# Mutating a minibinder against a Kwoniella ricin B lectin domain

The target was a ricin B lectin domain-containing protein from Kwoniella.

Target sequence: MIATVFLSLLPLLALGSSSTGPHRFHSRQSSASKIQPIPQDGQGESNLCVTVMGGQAVVGAKINIATCFEHSDQEGNDKTYLQDFACSEDNTGGLLNIALQSAPHLCIDRGSDDSPEGSGLELQECINPPVPAQLWNYQNQQIISHIGDIDRCLDVQEDSGRYLKEGEPYASEKFLQTWTCVEGNTNQMWKLTPAQ

Starting binder sequence: MLTKEEIIERTRELEEELLEEMKKRGAEQDVKLIEGQLELVAEMGSWTKEHVIEIAKYFLKPLIKIARKHGNKDLEERTKKLLEEVK

The predicted pose of the binder on its target:
């Protein structure tokens, strides 16, 4: 008897209500990947990984490029989690927030829209609702964030070299920065390698 | 001046139209990008208008590039127009 007249009464309800997804920045059960620069033709395979520097996943830690770590059986010596991000190539549009897999409240952050080209990246608390500084797209092997009308890409600082600050547990092999996106620029090309 | 709700609905409409075309073309990377944006657009009703404006501008720029890449001038121009109206 009760009229099933329905949907015309609530114009908003039927549409987006079921697409509340995991909010990207709280990825649960998402695949983990290393983020690795793609070597140029004729170069060896990359053993370099985007890495939270400083030996611990803390707010404000710099994010640069280090040698990919190997697992350690000794308690406290396994640093591979600092290179495992909640992203995958199967979910290319799903790079919205890029969080650490084992610390999903911590995200890659490019800094404010006032940051100049060449600005570094930091690990920061994931912001909800998301902000542009923590929003990324993976397109054509580039990892892209937008500042105004400018596309900024995750970029290997080509002229940087190995740097080990005294007392830190491992070196930056290359610095990581944001730079204006240039199609085909090999310093801006990334593969997402499943972390096992 | 657009309301929050108008920004959300017009953004969603453009994304759904472009998504349908990208699926027909088999443009898998573009499909996944648009699907990711749509997940957040579904959350925007609970945000402040200022935050919706900020993220809508962020989303519309790659849509313009996708429409242009695939020669869809109608969606390119409509998306540019919405980007100009979102303030």
């Amino acid at each position: 008897m009760i009229a099933t007249v329905f949907l015309s009464l609530l114009p908003l309800l039927a549409l987006g209500s079921s697409s509340t997804g995991p909010h990207r920045f709280h990825s649960r059960q998402s695949s983990a990947s290393k983020i690795q620069p793609i070597p140029q033709d004729g170069q060896g395979e990359s053993n370099l990984c985007v890495t939270v520097m400083g030996g611990q996943a803390v707010v404000g830690a710099k994010i640069n490029i280090a040698t990919c770590f190997e697992h350690s059986d000794q308690e406290g010596n396994d640093k591979t989690y600092l290179q495992d991000f909640a992203c995958s190539e199967d979910n290319t549009g799903g790079l919205l927030n890029i969080a650490l897999q084992s610390a999903p409240h911590l995200c890659i952050d490019r800094g404010s829209d006032d940051s100049p080209e060449g600005s570094g990246l930091e690990l920061q608390e994931c912001i909800n609702p998301p902000v542009p500084a923590q929003l990324w797209n993976y397109q054509n092997q580039q990892i892209i964030s937008h500042i105004g009308d400018i596309d900024r890409c995750l970029d290997v600082q080509e002229d940087s070299g190995r740097y080990l600050k005294e007392g830190e547990p491992y070196a930056s092999e290359k610095f990581l920065q944001t730079w204006t996106c240039v199609e085909g620029n090999t310093n801006q090309m990334w593969k997402l390698t499943p972390a096992q | 001046m657009l309301t929050k709700e108008e920004i959300i609905e017009r953004t969603r409409e453009l994304e759904e139209e472009l998504l349908e075309e990208m699926k027909k073309r088999g443009a898998e990377q573009d499909v996944k990008l648009i699907e990711g944006q749509l997940e957040l657009v579904a959350e925007m009703g609970s945000w402040t208008k200022e935050h919706v404006i900020e993220i809508a501008k962020y989303f519309l720029k790659p849509l313009i590039k996708i429409a242009r890449k695939h020669g869809n001038k109608d969606l390119e121009e409509r998306t540019k127009k919405l980007l100009e109206e979102v303030k």

All structures and effects on binding described here were predicted by computer, and none was measured.

1. The first candidate carried Q29K/I55V. Binder Q29 had hydrogen-bonded with target Q139 and N140, while I55 lay against target V131 and P132. Predicted affinity was lower, so the starting design remained the incumbent. The binder shifted, K29 formed a salt bridge with target E89, and V55 only grazed target P130 and L135. Lost hydrogen bonds or thinner packing could each have been responsible.

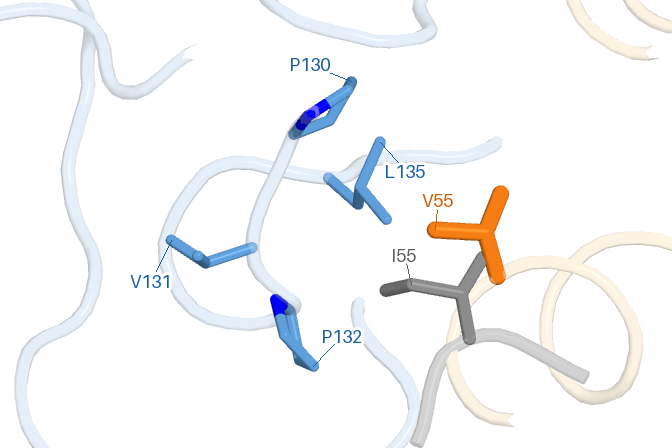
I55V near target P130, V131, P132 and L135, with the old side chain gray, the new one orange and target residues blue. Here and below, any dashes link polar atoms that lie close in one sampled model; the text follows the consensus of the predictions, so the two can differ.

2. W47Y changed a binder loop residue that rested on target P129 and P130. The mutation was computed to be unfavorable and was dropped. Y47 reached only P129, and binder I55 lost its hold on target V131 and P132. Aromatic rings stack well on prolines, and the broader tryptophan probably covered this pair better.

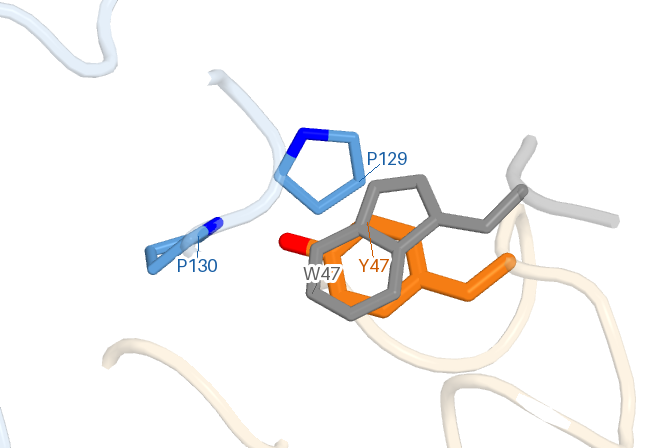
W47Y beside target P129 and P130.

3. In A42G/H51I, binder A42 had no lasting target contact, whereas H51 touched target P129 and hydrogen-bonded to the P130 backbone. This candidate was expected to be a weaker binder than the incumbent. I51 kept only the P129 contact, and binder L40 and I55 lost packing along target P130 to P132. Either the branched isoleucine or a helix-loosening glycine may have disturbed the fit.

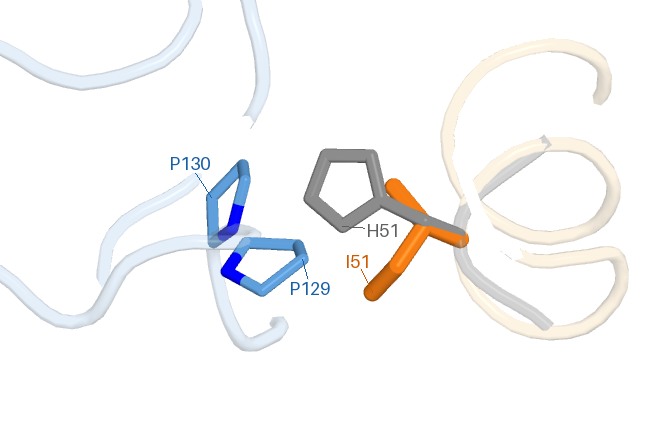
H51I near target P129 and P130, with the old binder overlaid on the new pose.

4. G36S added a side chain in the binder's second helix, where glycine had only brushed target R24 and L96. Predicted affinity was higher, making this the new incumbent. The binder settled into a shifted position, with S36 against target G94 and L95 and hydrogen-bonded to the L95 backbone. A small polar side chain apparently suited this close approach to a loop's exposed backbone.

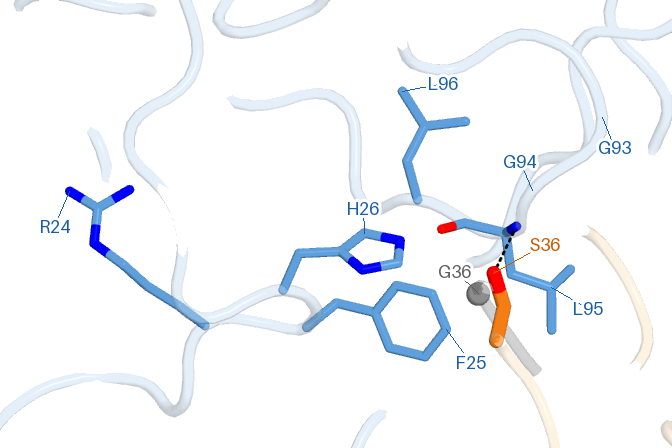
G36S among target R24, F25, H26 and G93 to L96.

5. P62Q replaced a proline in the binder's third helix that leaned on target H146. The change was computed to be unfavorable and was not kept. Q62 still touched H146, but binder Y58 lost its hydrogen bond to that residue's backbone. A polar amide may have been a poorer partner for the histidine ring than a nonpolar surface.

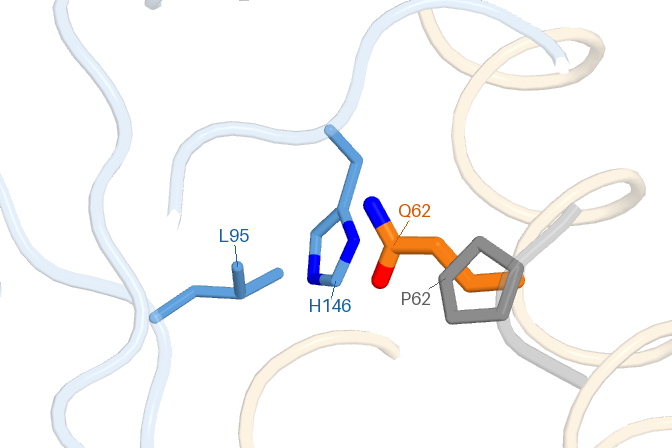
P62Q with target L95 and H146.

6. F59I altered a binder residue that sat against target L95. Predicted affinity fell, and the incumbent stayed. I59 made no persistent target contact, and binder Q29 parted from target T92 and G93. The shorter side chain seemingly left L95 less covered without gaining anything in return.

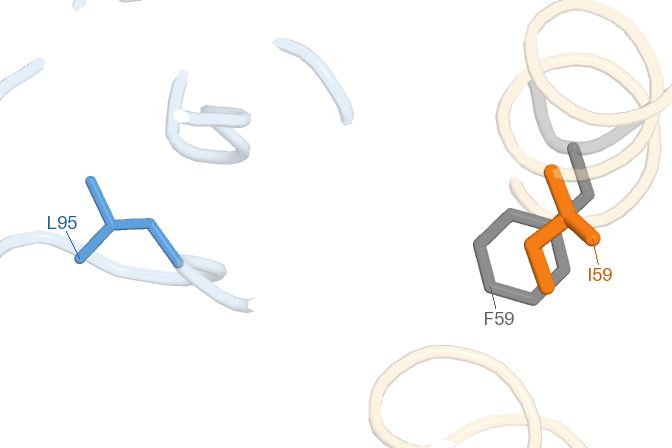
F59I near target L95.

7. E39P fell in the binder's second helix, at a position with no stable target contact in the incumbent. The candidate was expected to be a much weaker binder and was discarded. P39 made no stable contact either, and binder Q29 lost target T92 and G93. Proline cannot donate a backbone hydrogen bond, so it plausibly distorted the helix carrying S36 and L40.

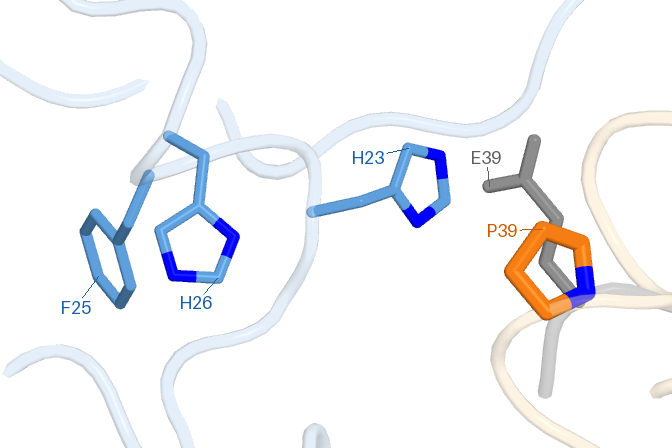
E39P near target H23, F25 and H26.

8. L33Y/F59D changed two binder residues that both touched target L95, with L33 also making a backbone hydrogen bond to target G93. Predicted affinity was far lower, and neither mutation was retained. Y33 contacted target L95 and N137 but lacked the G93 bond, while D59 scarcely reached L95. A charge beside that leucine could have been costly, as could the bulkier tyrosine. A salt bridge gained between binder E39 and target R24 did not compensate.

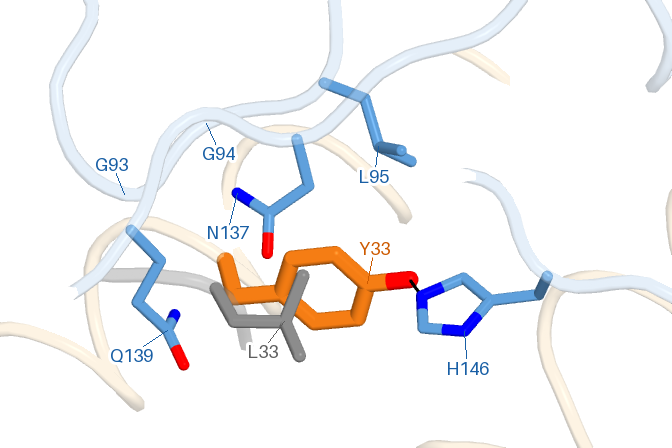
L33Y among target G93, G94, L95, N137, Q139 and H146.

9. K32Q removed a binder lysine that lay against target G93 and hydrogen-bonded to the D90 backbone. It was computed to be unfavorable, leaving the incumbent in place. Q32 preserved the G93 contact but not the hydrogen bond. Lysine's reach and positive charge probably suited this acidic stretch of the target better.

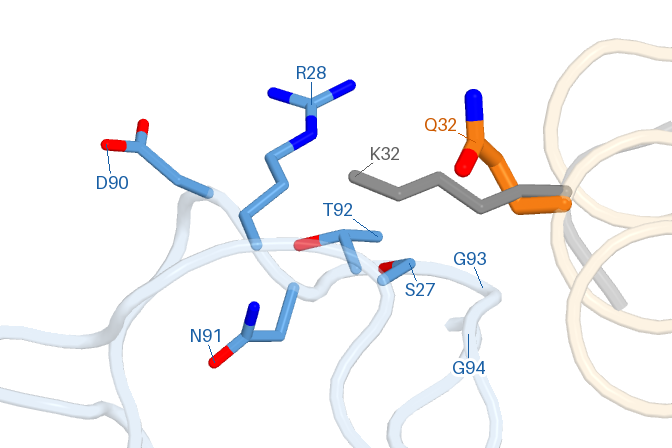
K32Q beside target S27, R28 and D90 to G94.

10. The next candidate was L40M/K61R. Binder L40 had touched target F25 and P130, and K61 had touched G148. Predicted affinity was essentially unchanged, so the pair was not adopted. M40 kept both contacts and added target L135, while R61 stayed on G148. Both swaps conserved the side chain's character, which may explain the tolerance.

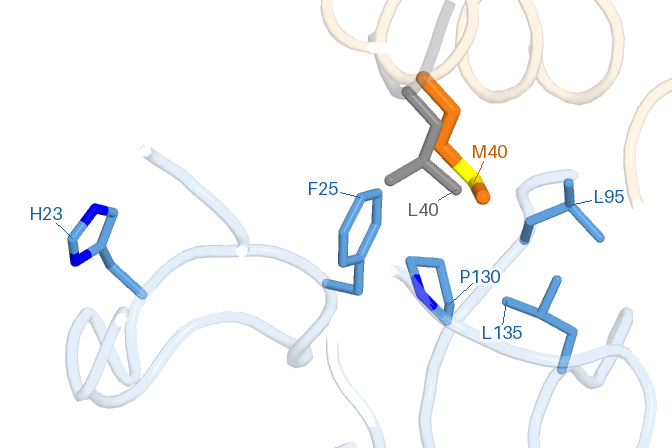
L40M among target H23, F25, L95, P130 and L135.

11. L40F placed a ring at the same binder site, between target F25 and P130. A weaker binder was expected, and the incumbent held. F40 touched target P22, H23, L95, P130 and L135 but left F25, and binder H51 lost its hydrogen bond to P130. Despite its wider contacts, the rigid ring may have fitted less comfortably than leucine or methionine.

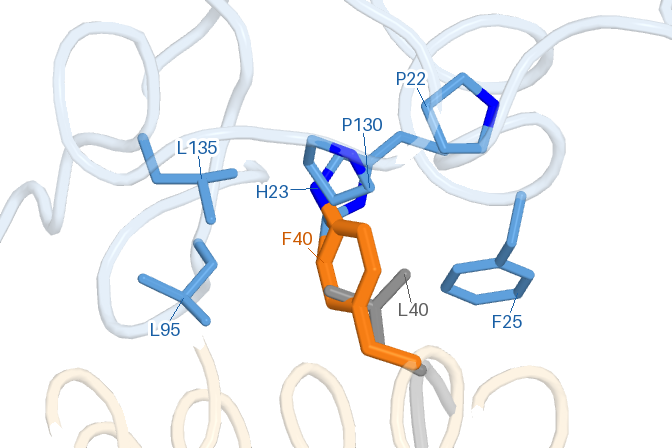
F40 replacing binder L40 among target P22, H23, F25, L95, P130 and L135.

12. F59P returned to the binder phenylalanine that rested on target L95. The mutation was computed to be about neutral and was not carried forward. P59 had no regular target contact, but the binder moved, bringing L33 onto target G93 and Q139 and I55 onto target L135. That repacking may have offset the loss, suggesting that the ring was dispensable if the binder could reseat itself.

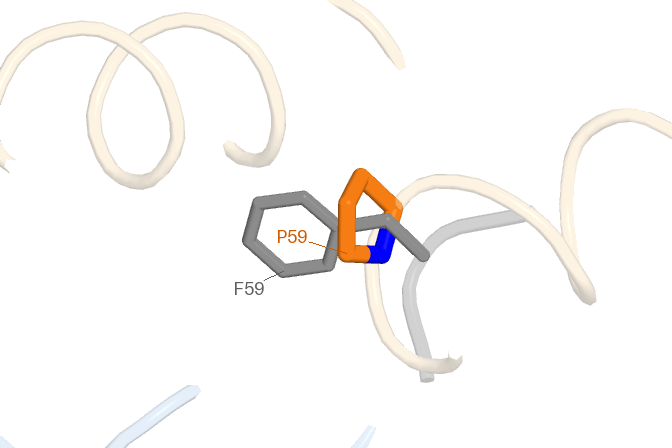
F59P, with the old binder overlaid on the new pose and no target residue close enough to draw.

13. R25A shortened a residue in the binder's first helix that had no sustained contact with the target. Predicted affinity rose, and this candidate became the incumbent. A25 made no such contact either, so the interface offered no explanation. An indirect effect of alanine's helix preference or of the removed charge was possible.

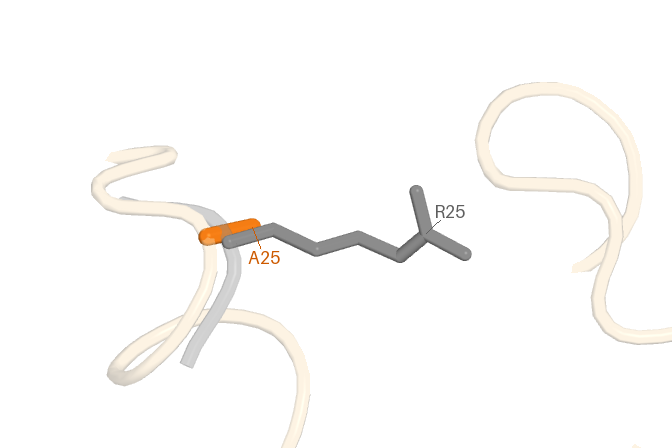
R25A, with no target residue close enough to draw.

14. I55M/K61N changed two residues in the binder's third helix: I55 lay on target V131 and P132, and K61 touched G148 and hydrogen-bonded to its backbone. The pair was computed to be favorable, and both joined the incumbent. M55 extended the packing to target L135, N61 touched G148 without the hydrogen bond, and binder K65 gained a bond to the target D149 backbone. Methionine's reach plausibly helped, though neither mutation was tested alone.

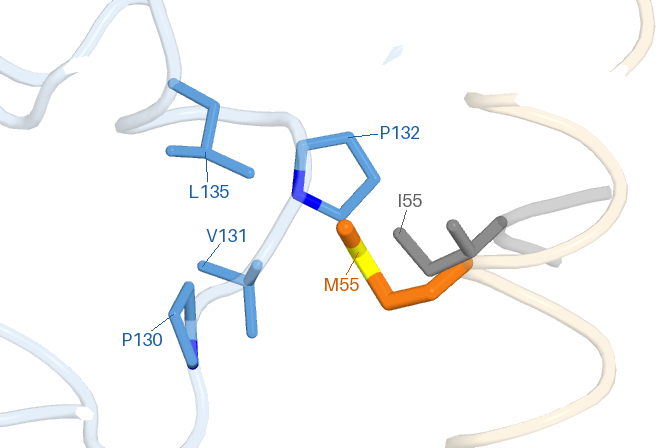
I55M beside target P130, V131, P132 and L135.

15. P62I revisited the binder proline facing target H146. This candidate was expected to be a stronger binder and took over as incumbent. I62 maintained the H146 contact, and binder K65 gained hydrogen bonds to the backbones of target G148 and I150, although Q29 lost several contacts. Since glutamine had been computed to be unfavorable here, nonpolar packing probably mattered more than simply removing proline from the helix.

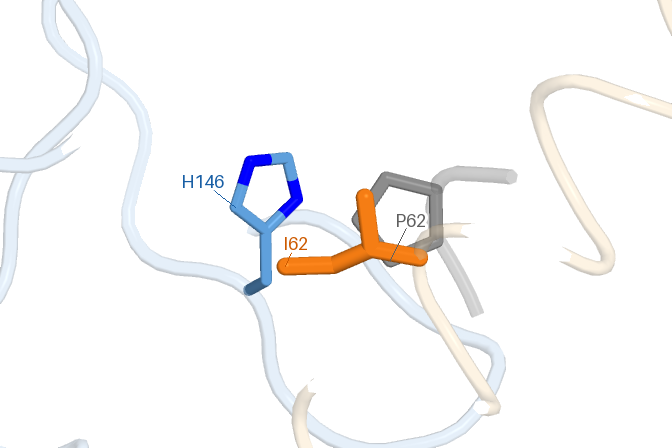
P62I against target H146.

16. H51Q replaced the binder histidine that touched target P129 and hydrogen-bonded to the P130 backbone. Predicted affinity was about the same, and the incumbent was kept. Q51 retained P129 but lost the bond, while binder S36 gained packing on target L95 and M55 on L135. The hydrogen bond therefore appeared nonessential, and its loss alone probably did not explain candidate 3.

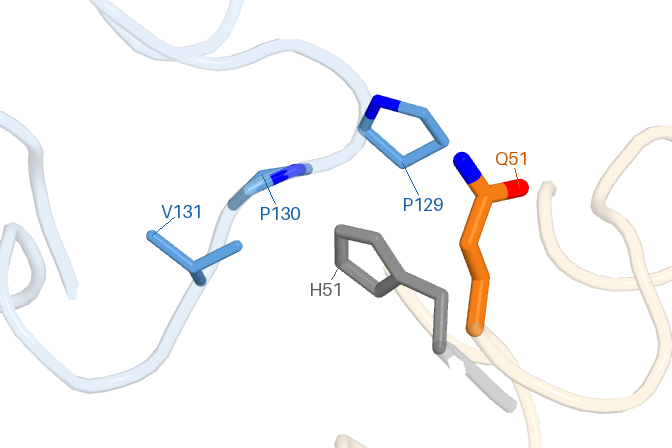
H51Q near target P129, P130 and V131.

The best design overall was candidate 15, carrying R25A/G36S/I55M/K61N/P62I. Its predicted affinity was far higher than that of the starting design, and its interface was modelled with confidence.

Final binder sequence: MLTKEEIIERTRELEEELLEEMKKAGAEQDVKLIESQLELVAEMGSWTKEHVIEMAKYFLNILIKIARKHGNKDLEERTKKLLEEVK

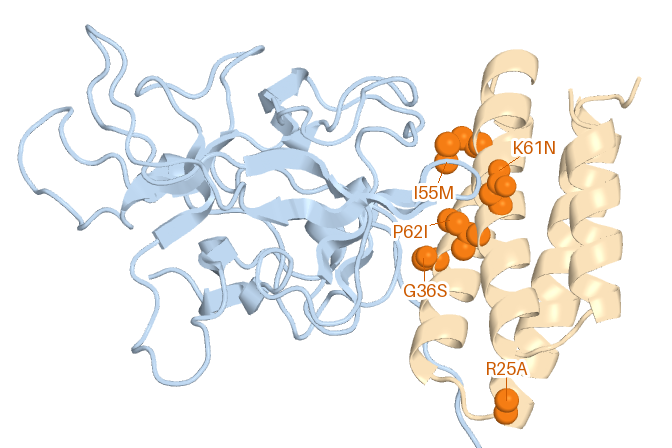
The whole final complex, with the target pale blue, the binder pale orange and side chains that differ from the start as orange spheres.

Against this target, the predictions favored broad, mostly nonpolar coverage of the P129 to L135 loop. The binder supplied it with tryptophan at 47, leucine or methionine at 40, and methionine at 55, the last supported only alongside N61. Histidine or glutamine served at 51. Binder Y58 spanned target L95, P132, L135 and H146 but was never varied. Binder L33 and F59 also covered L95, and nonpolar isoleucine at 62 was preferred against H146.

Around that core, the predictions favored polar partners for the target's loops: a small serine at 36 for the L95 backbone, and lysine at 32 near G93. The final model also placed binder Q29 at target Q139 and N140, and binder K65 in a salt bridge with target D151. Alanine was preferred to arginine at binder position 25, away from the interface.

The predictions argued against proline at binder position 39, phenylalanine at 40, tyrosine at 47, isoleucine at 59 and glutamine at 32 or 62. They also disfavored Q29K/I55V, A42G/H51I and especially L33Y/F59D, though only as pairs.